Biochemist: The target is a polyketide cyclase from Streptomycetaceae, an enzyme type that helps fold polyketide chains into rings; the sequence may be only one domain of it. The binder is a nanobody, numbered straight along the chain rather than by an antibody scheme.
Target sequence: MVRYVEQVEISASPEAVWAVLTDVQGWRKWTASVELIRILPPAGGSAPSEPTRSFGVDSEAWVKQPKLPGARWRVTVFEPVSSFTWQSQVPGVRSVAAHLLYPHPRGAADPQGTQVTFELRQNGLLAPLAGLLLGRLARRYLAMEAAGLKAYCEAVAPSH
Starting nanobody: EVQLVESGGGLVQPGGSLRLSCAASGFTIEEYIMSWVRQAPGKGLEWVSYITSFSGNTNYADSVKGRFTISRDNSKNTLYLQMNSLRAEDTASYYCARPGPGYKPFDVWGQGTLVTVSS

Modelled complex:
């Protein structure tokens, strides 16, 4: 198993952070680690014109990042204002990306602050090889996501 | 060119309602987080609400939660703020705003629309 973790402190409420974070098709606006995220139709071919396309458990998205092939990710955990987790399977590697929000109760000067943890775990027969070849890139992308989310949330919902 | 034009302000009594509009041109509002901000006379800017890109997730300042509703119509490229149960402290110029490049807050602004809540 290969594991990467980034944490960031954001001067915005958990609800504000969650609203931005779970708008996954908007990630390319705040992190250069994402070229495109497209939420896919549900299994069974529901029309994409439905006005209430909810992002939640079993939602799937196509995710394309620079220097990586695009991949399909499926949401496995979705706990509003708390966490979401999605996973992707390619030959020899299962990737699980978790996003955890924690209201800032300890040591926080701002009672509306949020700690966000980004975790990527990779398992499978080829995961050690993926870690050797792509581990620096994976750490860099997680750091970009954490820093980008912080900057964007603090810019669009200033506490003043 | 990129423009935002607010409308719908006016004089209302306490407890009344208004709907503000923000017509956008030169860009697609669905691709950006869009915000309402306000400035009471002699005060600094106060964030009111935003709606996220694409999924349209919403968030509100505590002072307006339950009374104000942000929405958009992507086919008309227009942002809205429905204001109900208005109070004297809601008196302000209301602006719609888009974030700028490099995450600068509120790089593009409308001219504002004045809302006065008075007996």
């Amino acid at each position: 198993m290969v594991r990467y973790v980034e944490q960031v402190e954001i001067s915005a409420s958990p609800e504000a952070v969650w609203a931005v974070l779970t708008d996954v098709q908007g990630w390319r606006k705040w992190t250069a680690s994402v070229e495109l995220i497209r939420i896919l139709p549900p299994a069974g071919g529901s029309a994409p014109s439905e006005p209430t396309r909810s992002f939640g458990v079993d939602s799937e998205a196509w995710v394309k990042q620079p220097k990586l092939p695009g991949a399909r990710w499926r949401v496995t955990v979705f706990e509003p204002v708390s966490s979401f987790t999605w996973q992707s399977q390619v030959p020899g590697v299962r990737s699980v990306a978790a996003h955890l929000l924690y209201p800032h109760p300890r040591g926080a000067a701002d009672p509306q602050g949020t700690q966000v943890t980004f975790e990527l775990r990779q398992n499978g027969l080829l995961a050690p090889l993926a870690g050797l070849l792509l581990g620096r890139l994976a750490r860099r992308y997680l750091a970009m996501e954490a820093a980008g989310l912080k900057a964007y949330c603090e810019a669009v919902a200033p506490s003043h | 060119e990129v423009q935002l034009v607010e409308s719908g302000g006016g004089l209302v009594q306490p407890g009344g309602s208004l709907r503000l509009s923000c017509a956008a041109s030169g860009f697609t509002i669905e691709e950006y987080i869009m915000s309402w901000v306000r400035q009471a006379p002699g005060k600094g800017l106060e964030w009111v609400s935003y709606i996220t890109s694409f999924s349209g997730n919403t968030n509100y300042a505590d002072s307006v939660k339950g009374r104000f509703t942000i929405s958009r119509d992507n086919s008309k490229n227009t942002l809205y703020l429905q204001m109900n149960s208005l109070r004297a402290e809601d008196t302000a110029s209301y602006y719609c705003a888009r974030p700028g490049p490099g995450y600068k807050p509120f790089d593009v602004w409308g001219q504002g629309t004045l809302v006065t809540v008075s007996s």
How does the starting design sit?

Structural biologist: It sits mainly on two stretches of the target: residues 13 to 32, and the C-terminal helix around Y152 to V156 with the loop just after it. In CDR1, binder E31 forms a salt bridge with target K29, and I33 packs against Y152 and V156. CDR2 supplies the most contacts: Y50 lies on A16, V156 and A157, T52 on A19, V20 and D23, and F54 on Q25 and G26. S53 and S55 hydrogen-bond to D23, and N57 to A19 and T22. In CDR3, P99 meets V156 and Y103 meets W30, A151 and Y152. These structures and every verdict on binding are computed; no measured affinities stand behind them.

Biochemist: Start with a double mutant, S53Y in CDR2 and F106M in CDR3. How does it compare?

Structural biologist: It is expected to reduce affinity, so the starting design remains the best design so far. S53 bonds to target D23 through both its backbone and its side chain, while F106 only grazes A155 and V156. The mutant has no placement reliable enough to read contacts from. Tyrosine's bulk may not suit the spot where a small serine meets D23, but F106M changes too, so the blame can't be assigned.

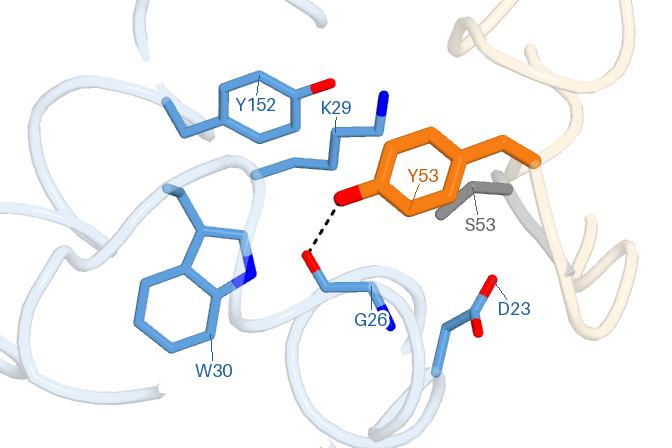
S53Y in orange over the old serine in gray, with target residues D23, G26, K29, W30 and Y152 in blue. Here and below, any dashes link polar atoms that lie close in one sampled model; the text follows the consensus of the predictions, so the two can differ.

Biochemist: Next, two neighbours in CDR2 together: S53G and F54D, again on the starting design.

Structural biologist: This mutant is expected to reduce affinity strongly, and the best design so far stays put. Glycine removes the serine side chain that bonds to target D23. Aspartate replaces the aromatic ring that covers Q25 and G26 with a small, charged group. Either loss could plausibly hurt, but the pair can't be separated here, and the predicted pose is too uncertain to show what replaces those contacts.

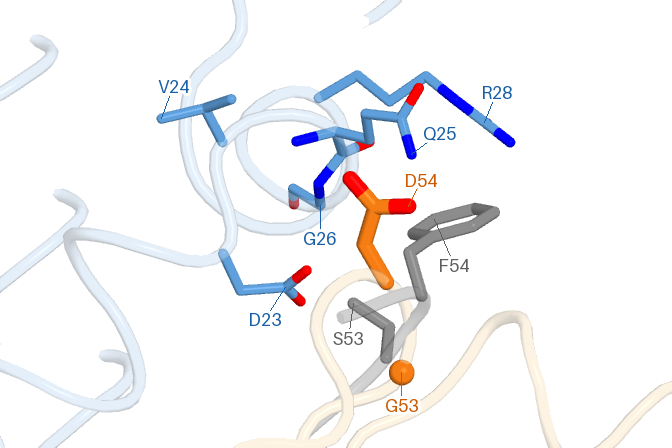
S53G and F54D laid onto the earlier design's pose, near target D23, V24, Q25, G26 and R28.

Biochemist: What about G102Y, which puts a large aromatic side chain in the middle of CDR3?

Structural biologist: It is inferior by the score, and the starting design is kept. G102 has no steady contact with the target, so no obvious interaction is being given up. The mutant's pose is not trustworthy either. The contacts simply don't explain this result.

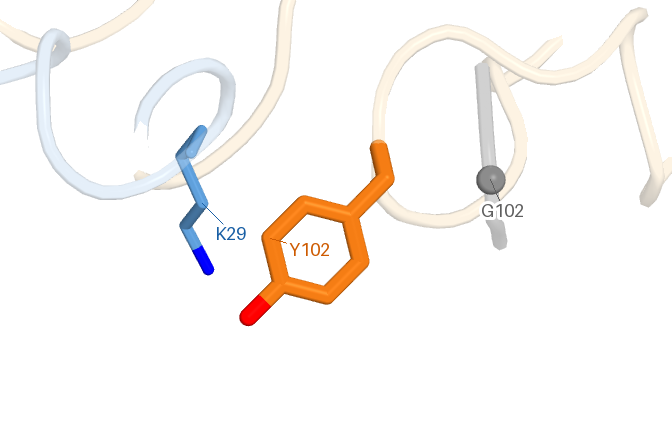
G102Y laid onto the earlier design's pose, near target K29.

Biochemist: Right beside it is Y103. Does Y103K, trading an aromatic ring for a positive charge, change anything?

Structural biologist: Predicted affinity is about the same, so the mutation isn't carried forward. That is surprising on paper. Y103 hydrogen-bonds to the backbone of target W30 and packs against W30, A151 and Y152, whereas K103 keeps no steady contact at all. Perhaps the tyrosine's contacts are worth less than they look.

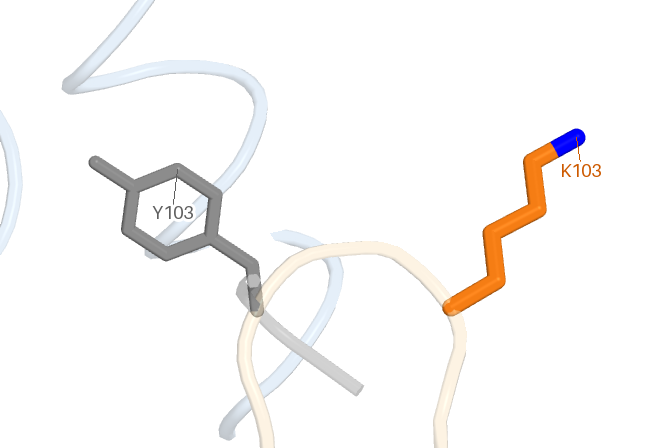
Y103K, with the old binder laid onto the new pose; no target residue is close enough to be drawn.

Biochemist: And Y103R, with the same charge on a longer side chain?

Structural biologist: Again there is no real change by the score, and the best design so far is still the starting one. R103 rests on target A151 but gives up the tyrosine's contacts with W30 and Y152. Together with the lysine mutant, this suggests that the aromatic ring at 103 is not essential to the prediction.

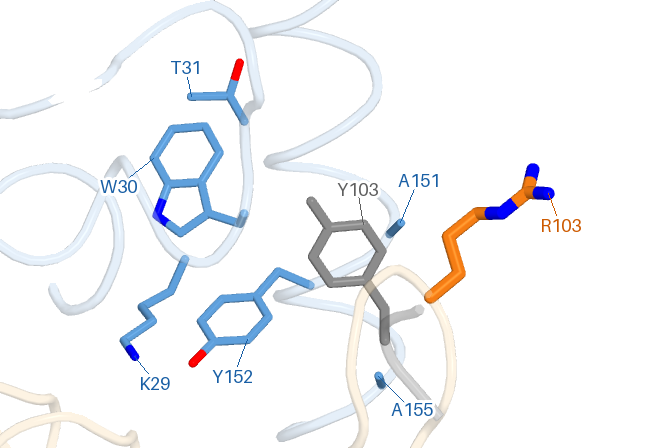
Y103R, with target residues K29, W30, T31, A151, Y152 and A155.

Biochemist: Now a pair spanning two loops: Y50H in CDR2 and Y103P in CDR3.

Structural biologist: A large drop in affinity is expected, and the pair is dropped. Y50 hydrogen-bonds to the backbone of target A16 and packs on A16, V156 and A157. Histidine is smaller and more polar, which may suit that largely nonpolar surface less well. Proline at 103 could also disturb the loop. With both changed and no dependable pose, neither can be singled out.

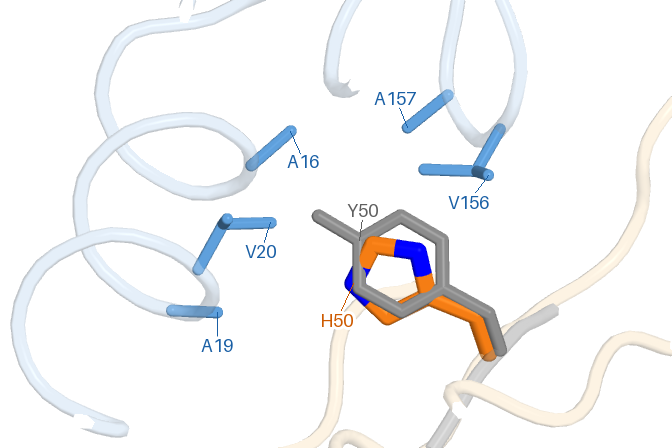
Y50H, with target residues A16, A19, V20, V156 and A157.

Biochemist: At the start of CDR3, P99 becomes leucine: P99L.

Structural biologist: This one is expected to enhance affinity, and it becomes the best design so far. P99 touches only target V156; L99 reaches Y152, A155 and V156. There are costs: E31 swaps its salt bridge with K29 for a backbone hydrogen bond, and Y103 loses its contacts with W30. A likely reason for the net gain is that leucine offers more nonpolar surface to this greasy stretch of helix.

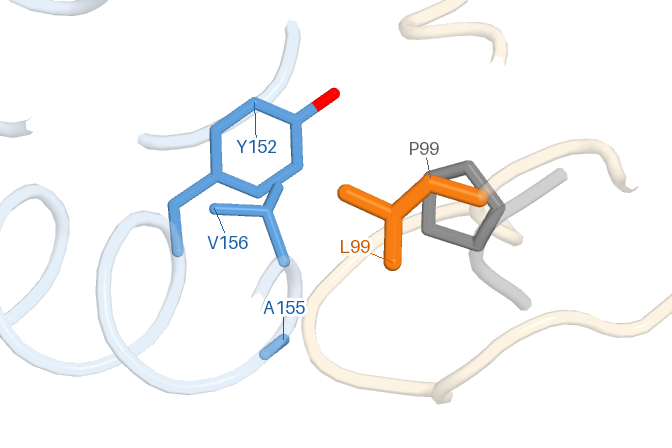
P99L, with target residues Y152, A155 and V156.

Biochemist: With L99 in place, try F54W, a larger aromatic at the tip of CDR2.

Structural biologist: It scores about level, so F54 stays. W54 still packs on target Q25 but no longer on G26, and E31 loses its backbone hydrogen bond to K29. Keeping an aromatic side chain there may be what holds the prediction steady.

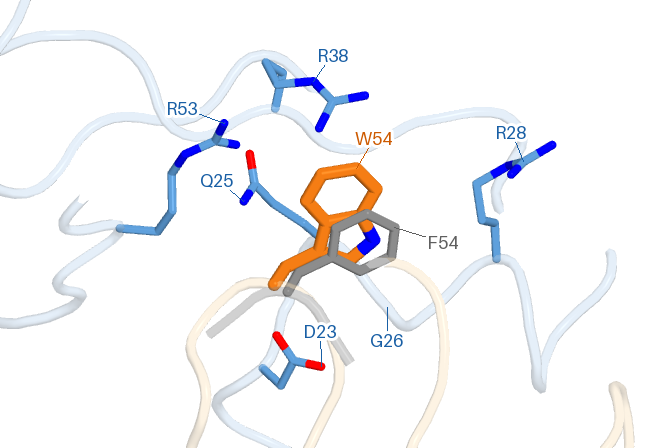
F54W, with target residues D23, Q25, G26, R28, R38 and R53.

Biochemist: T52 is also in CDR2. What does T52Y do?

Structural biologist: It is expected to reduce affinity greatly, and T52 is retained. The threonine packs on target A19, V20 and D23. Tyrosine is far bulkier, and probably too large for that spot; no confident arrangement emerges for the mutant.

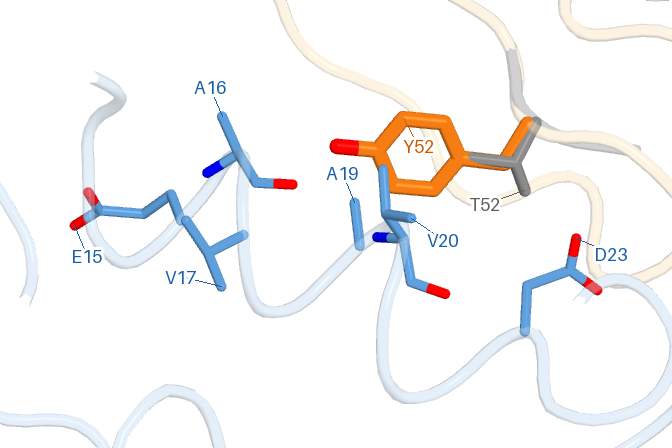
T52Y laid onto the earlier design's pose, near target E15, A16, V17, A19, V20 and D23.

Biochemist: Back to position 102, this time with a long, positive side chain: G102R.

Structural biologist: Affinity is predicted to hold roughly steady, so the P99L design remains the best. In that design G102 makes only slight contact with target K29 and Y152. R102 forms a backbone-to-backbone hydrogen bond with K29 and packs on A32, but E31's own backbone bond to K29 disappears. The gain and the loss may roughly cancel.

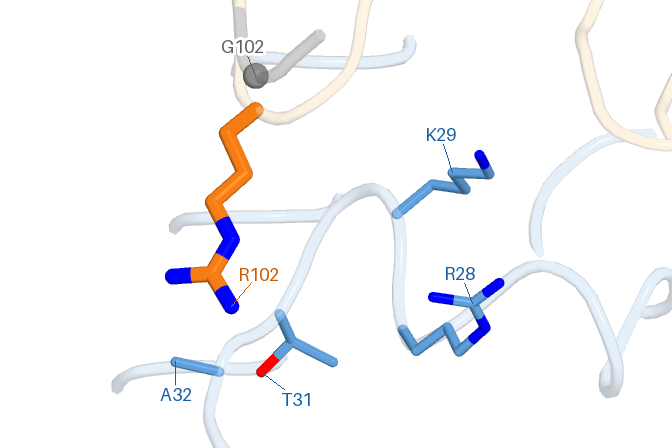
G102R, with target residues R28, K29, T31 and A32.

Biochemist: And S53P, alone this time?

Structural biologist: It is far inferior by the score and is not kept. Serine's backbone and side chain both bond to target D23. Proline has no hydroxyl and stiffens the backbone, so it is probably a poor stand-in for either role. The pose is unreliable, so the new contacts can't be read.

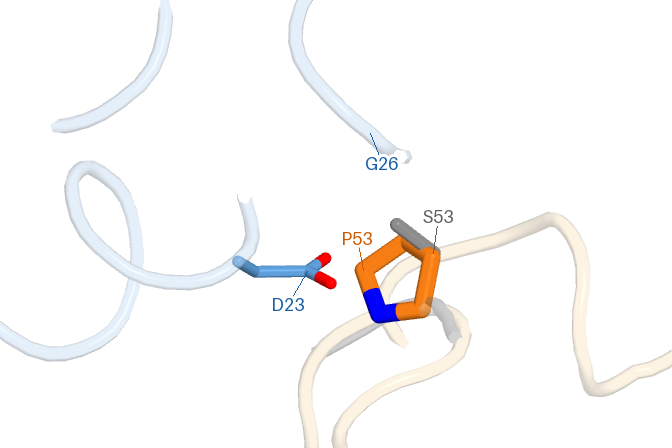
S53P laid onto the earlier design's pose, near target D23 and G26.

Biochemist: S55 is two residues along the same loop. How does S55Y fare?

Structural biologist: Badly: a strong reduction in affinity is expected, and S55 stays. This serine also bonds to target D23 through backbone and side chain, and packs against it. Tyrosine keeps a hydroxyl but adds a large ring, so size is the likelier problem. No trustworthy pose is found for it.

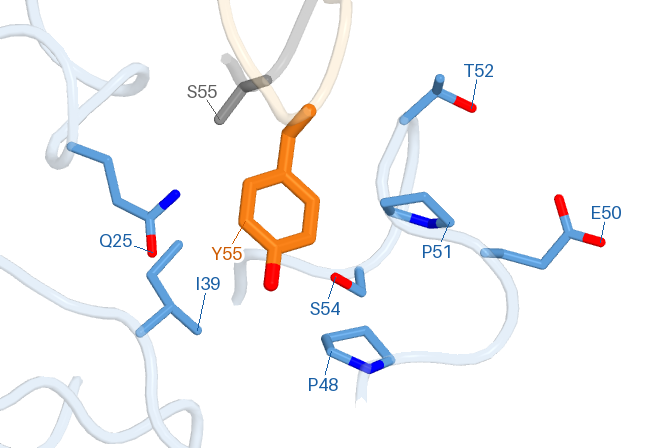
S55Y, with target residues Q25, I39, P48, E50, P51, T52 and S54.

Biochemist: Now two hydrophobic trims at once, I33V in CDR1 and F54L in CDR2.

Structural biologist: The double mutant is expected to reduce affinity sharply, so neither mutation is carried forward. I33 packs on target Y152 and V156, and F54 on Q25 and G26. Both replacements stay nonpolar but are smaller, which may leave those surfaces less well covered. This mutant alone can't say which change matters, and its pose is not dependable.

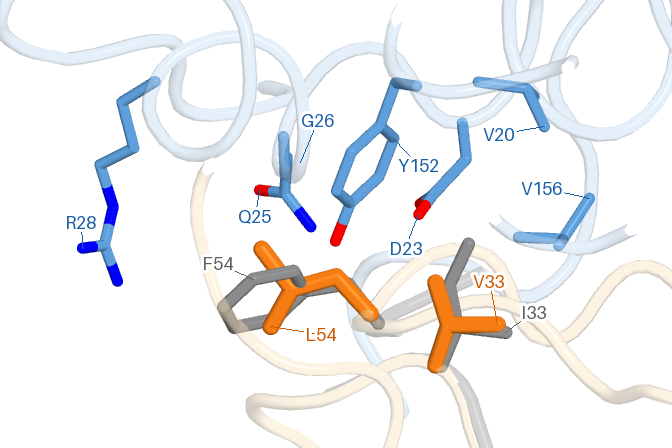
I33V and F54L laid onto the earlier design's pose, near target V20, D23, Q25, G26, R28, Y152 and V156.

Biochemist: Position 99 again: L99Y, an aromatic in place of the leucine.

Structural biologist: It is far inferior by the score, and L99 is kept. The leucine packs on target Y152, A155 and V156. Tyrosine is bulkier and carries a polar hydroxyl, which may fit this nonpolar patch poorly. The modelling gives no firm placement for it.

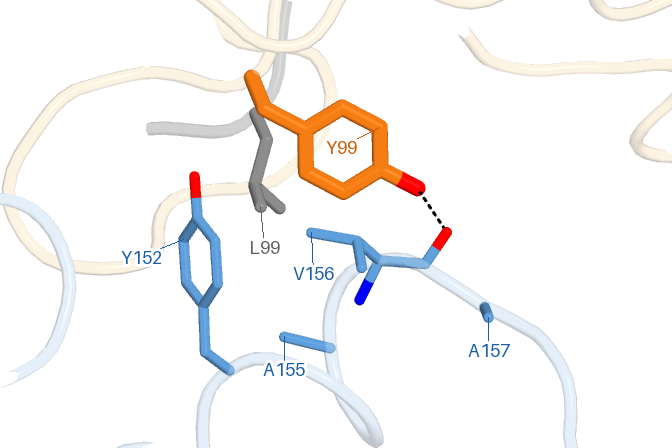
L99Y, with target residues Y152, A155, V156 and A157.

Biochemist: Another pair: I33L in CDR1 with G102Y in CDR3, both on the P99L design.

Structural biologist: This mutant is expected to enhance affinity greatly and becomes the best design so far. L33 keeps I33's contacts with target Y152 and V156. Y102 gains a backbone-to-backbone hydrogen bond with K29 and packs on A32, so its added surface may help. Still, G102Y alone scored worse when P99 was present, and I33L is never tested alone. The benefit belongs to the combination in this background.

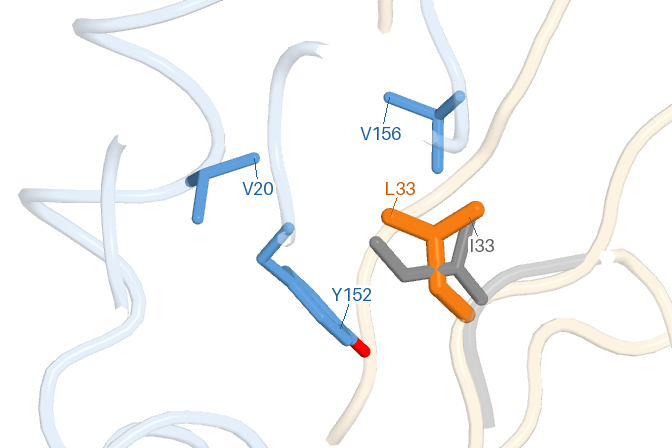
I33L, with target residues V20, Y152 and V156.

Biochemist: On that new design, F54L by itself?

Structural biologist: A severe loss of affinity is predicted, and F54 remains. The phenylalanine covers target Q25 and G26, and no reliable pose shows leucine doing the same. Since tryptophan holds level here and leucine does not, an aromatic ring seems to be favoured. F54L is also damaging without I33V, though the effect of I33V stays unknown.

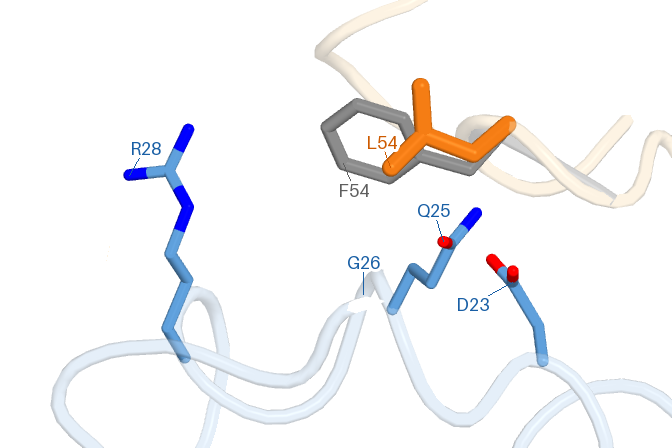
F54L, with target residues D23, Q25, G26 and R28.

Biochemist: N59D, at the end of CDR2, changes little in size but adds a negative charge.

Structural biologist: It is expected to reduce affinity strongly, so N59 stays. D59 still packs on target A16, as asparagine does. Y32 even picks up a contact with K29, while Y50 stops packing on A16. The new charge is a plausible culprit, because the acidic E15 sits next to A16 in the target and like charges repel.

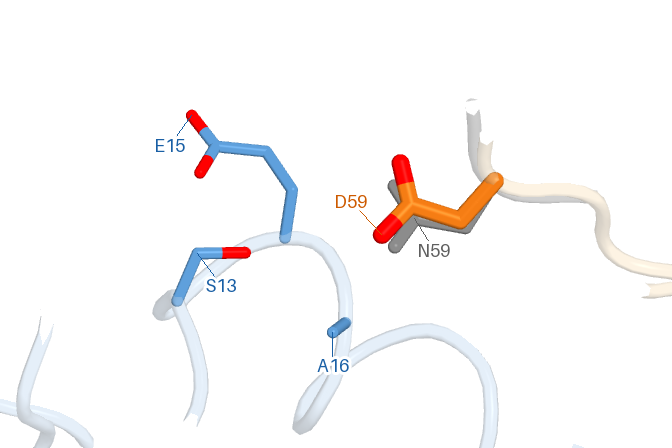
N59D, with target residues S13, E15 and A16.

Biochemist: Finally Y50F, which removes just a hydroxyl from the CDR2 tyrosine.

Structural biologist: It is superior by the score and is carried forward. In the design it replaces, Y50 hydrogen-bonds to the backbone of target A16 and packs on A16, A19, V20 and V156. F50 gives up that bond, keeps the packing and adds A157, while T52 loses V20. A purely nonpolar ring probably suits these nonpolar neighbours better.

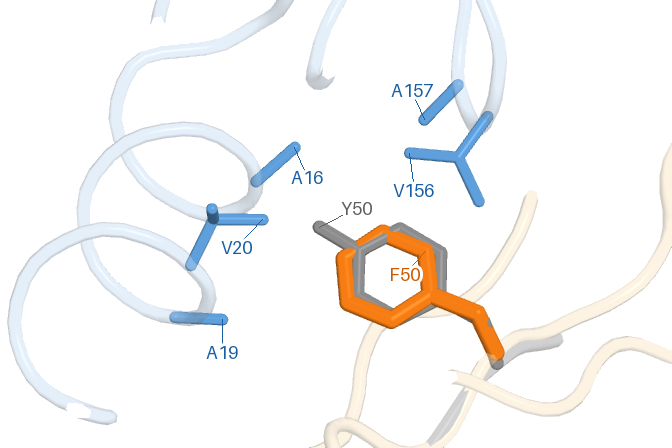
Y50F, with target residues A16, A19, V20, V156 and A157.

Biochemist: So which design finishes on top, and how far has it moved?

Structural biologist: The last one, which combines P99L, I33L, G102Y and Y50F. It is expected to bind much more strongly than the starting design, and its predicted interface is confident.
Final nanobody: EVQLVESGGGLVQPGGSLRLSCAASGFTIEEYLMSWVRQAPGKGLEWVSFITSFSGNTNYADSVKGRFTISRDNSKNTLYLQMNSLRAEDTASYYCARLGPYYKPFDVWGQGTLVTVSS

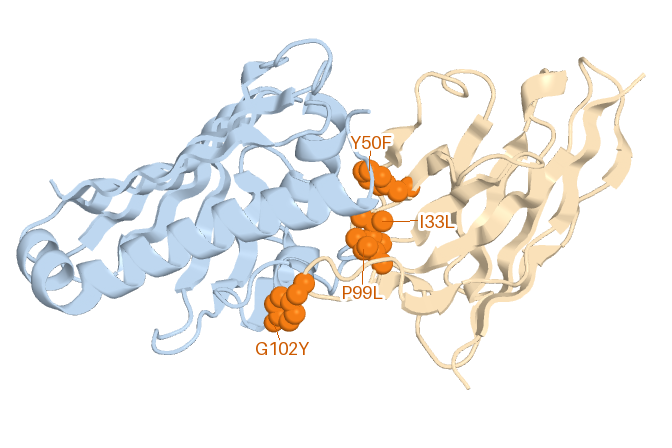
The whole final complex, with the target in pale blue, the binder in pale orange, and the side chains that differ from the start as orange spheres.

Biochemist: What does this target want from a binder?

Structural biologist: The predictions favor nonpolar side chains against the C-terminal helix and A16 to V20: leucine at 99, phenylalanine at 50, and leucine at 33, though that last one is only tested alongside G102Y. Tyrosine at 99 is disfavored.

Around target D23, they favor keeping the small serines at 53 and 55 and the threonine at 52. Proline at 53 and tyrosine at 52 or 55 score far worse on their own; glycine and tyrosine at 53 also do poorly, but only in double mutants. Position 54 calls for an aromatic to cover Q25 and G26, since tryptophan matches phenylalanine and leucine does not. Position 59 should stay neutral, with no acid near E15.

CDR3 is more forgiving in places. Lysine or arginine at 103 changes little, while proline there is tested only with Y50H. Tyrosine at 102 looks useful beside K29 and A32, but only alongside L99 and L33, so it is best treated as dependent on its background. N57, bonded to A19 and T22, is never varied, so keeping it is merely the cautious choice.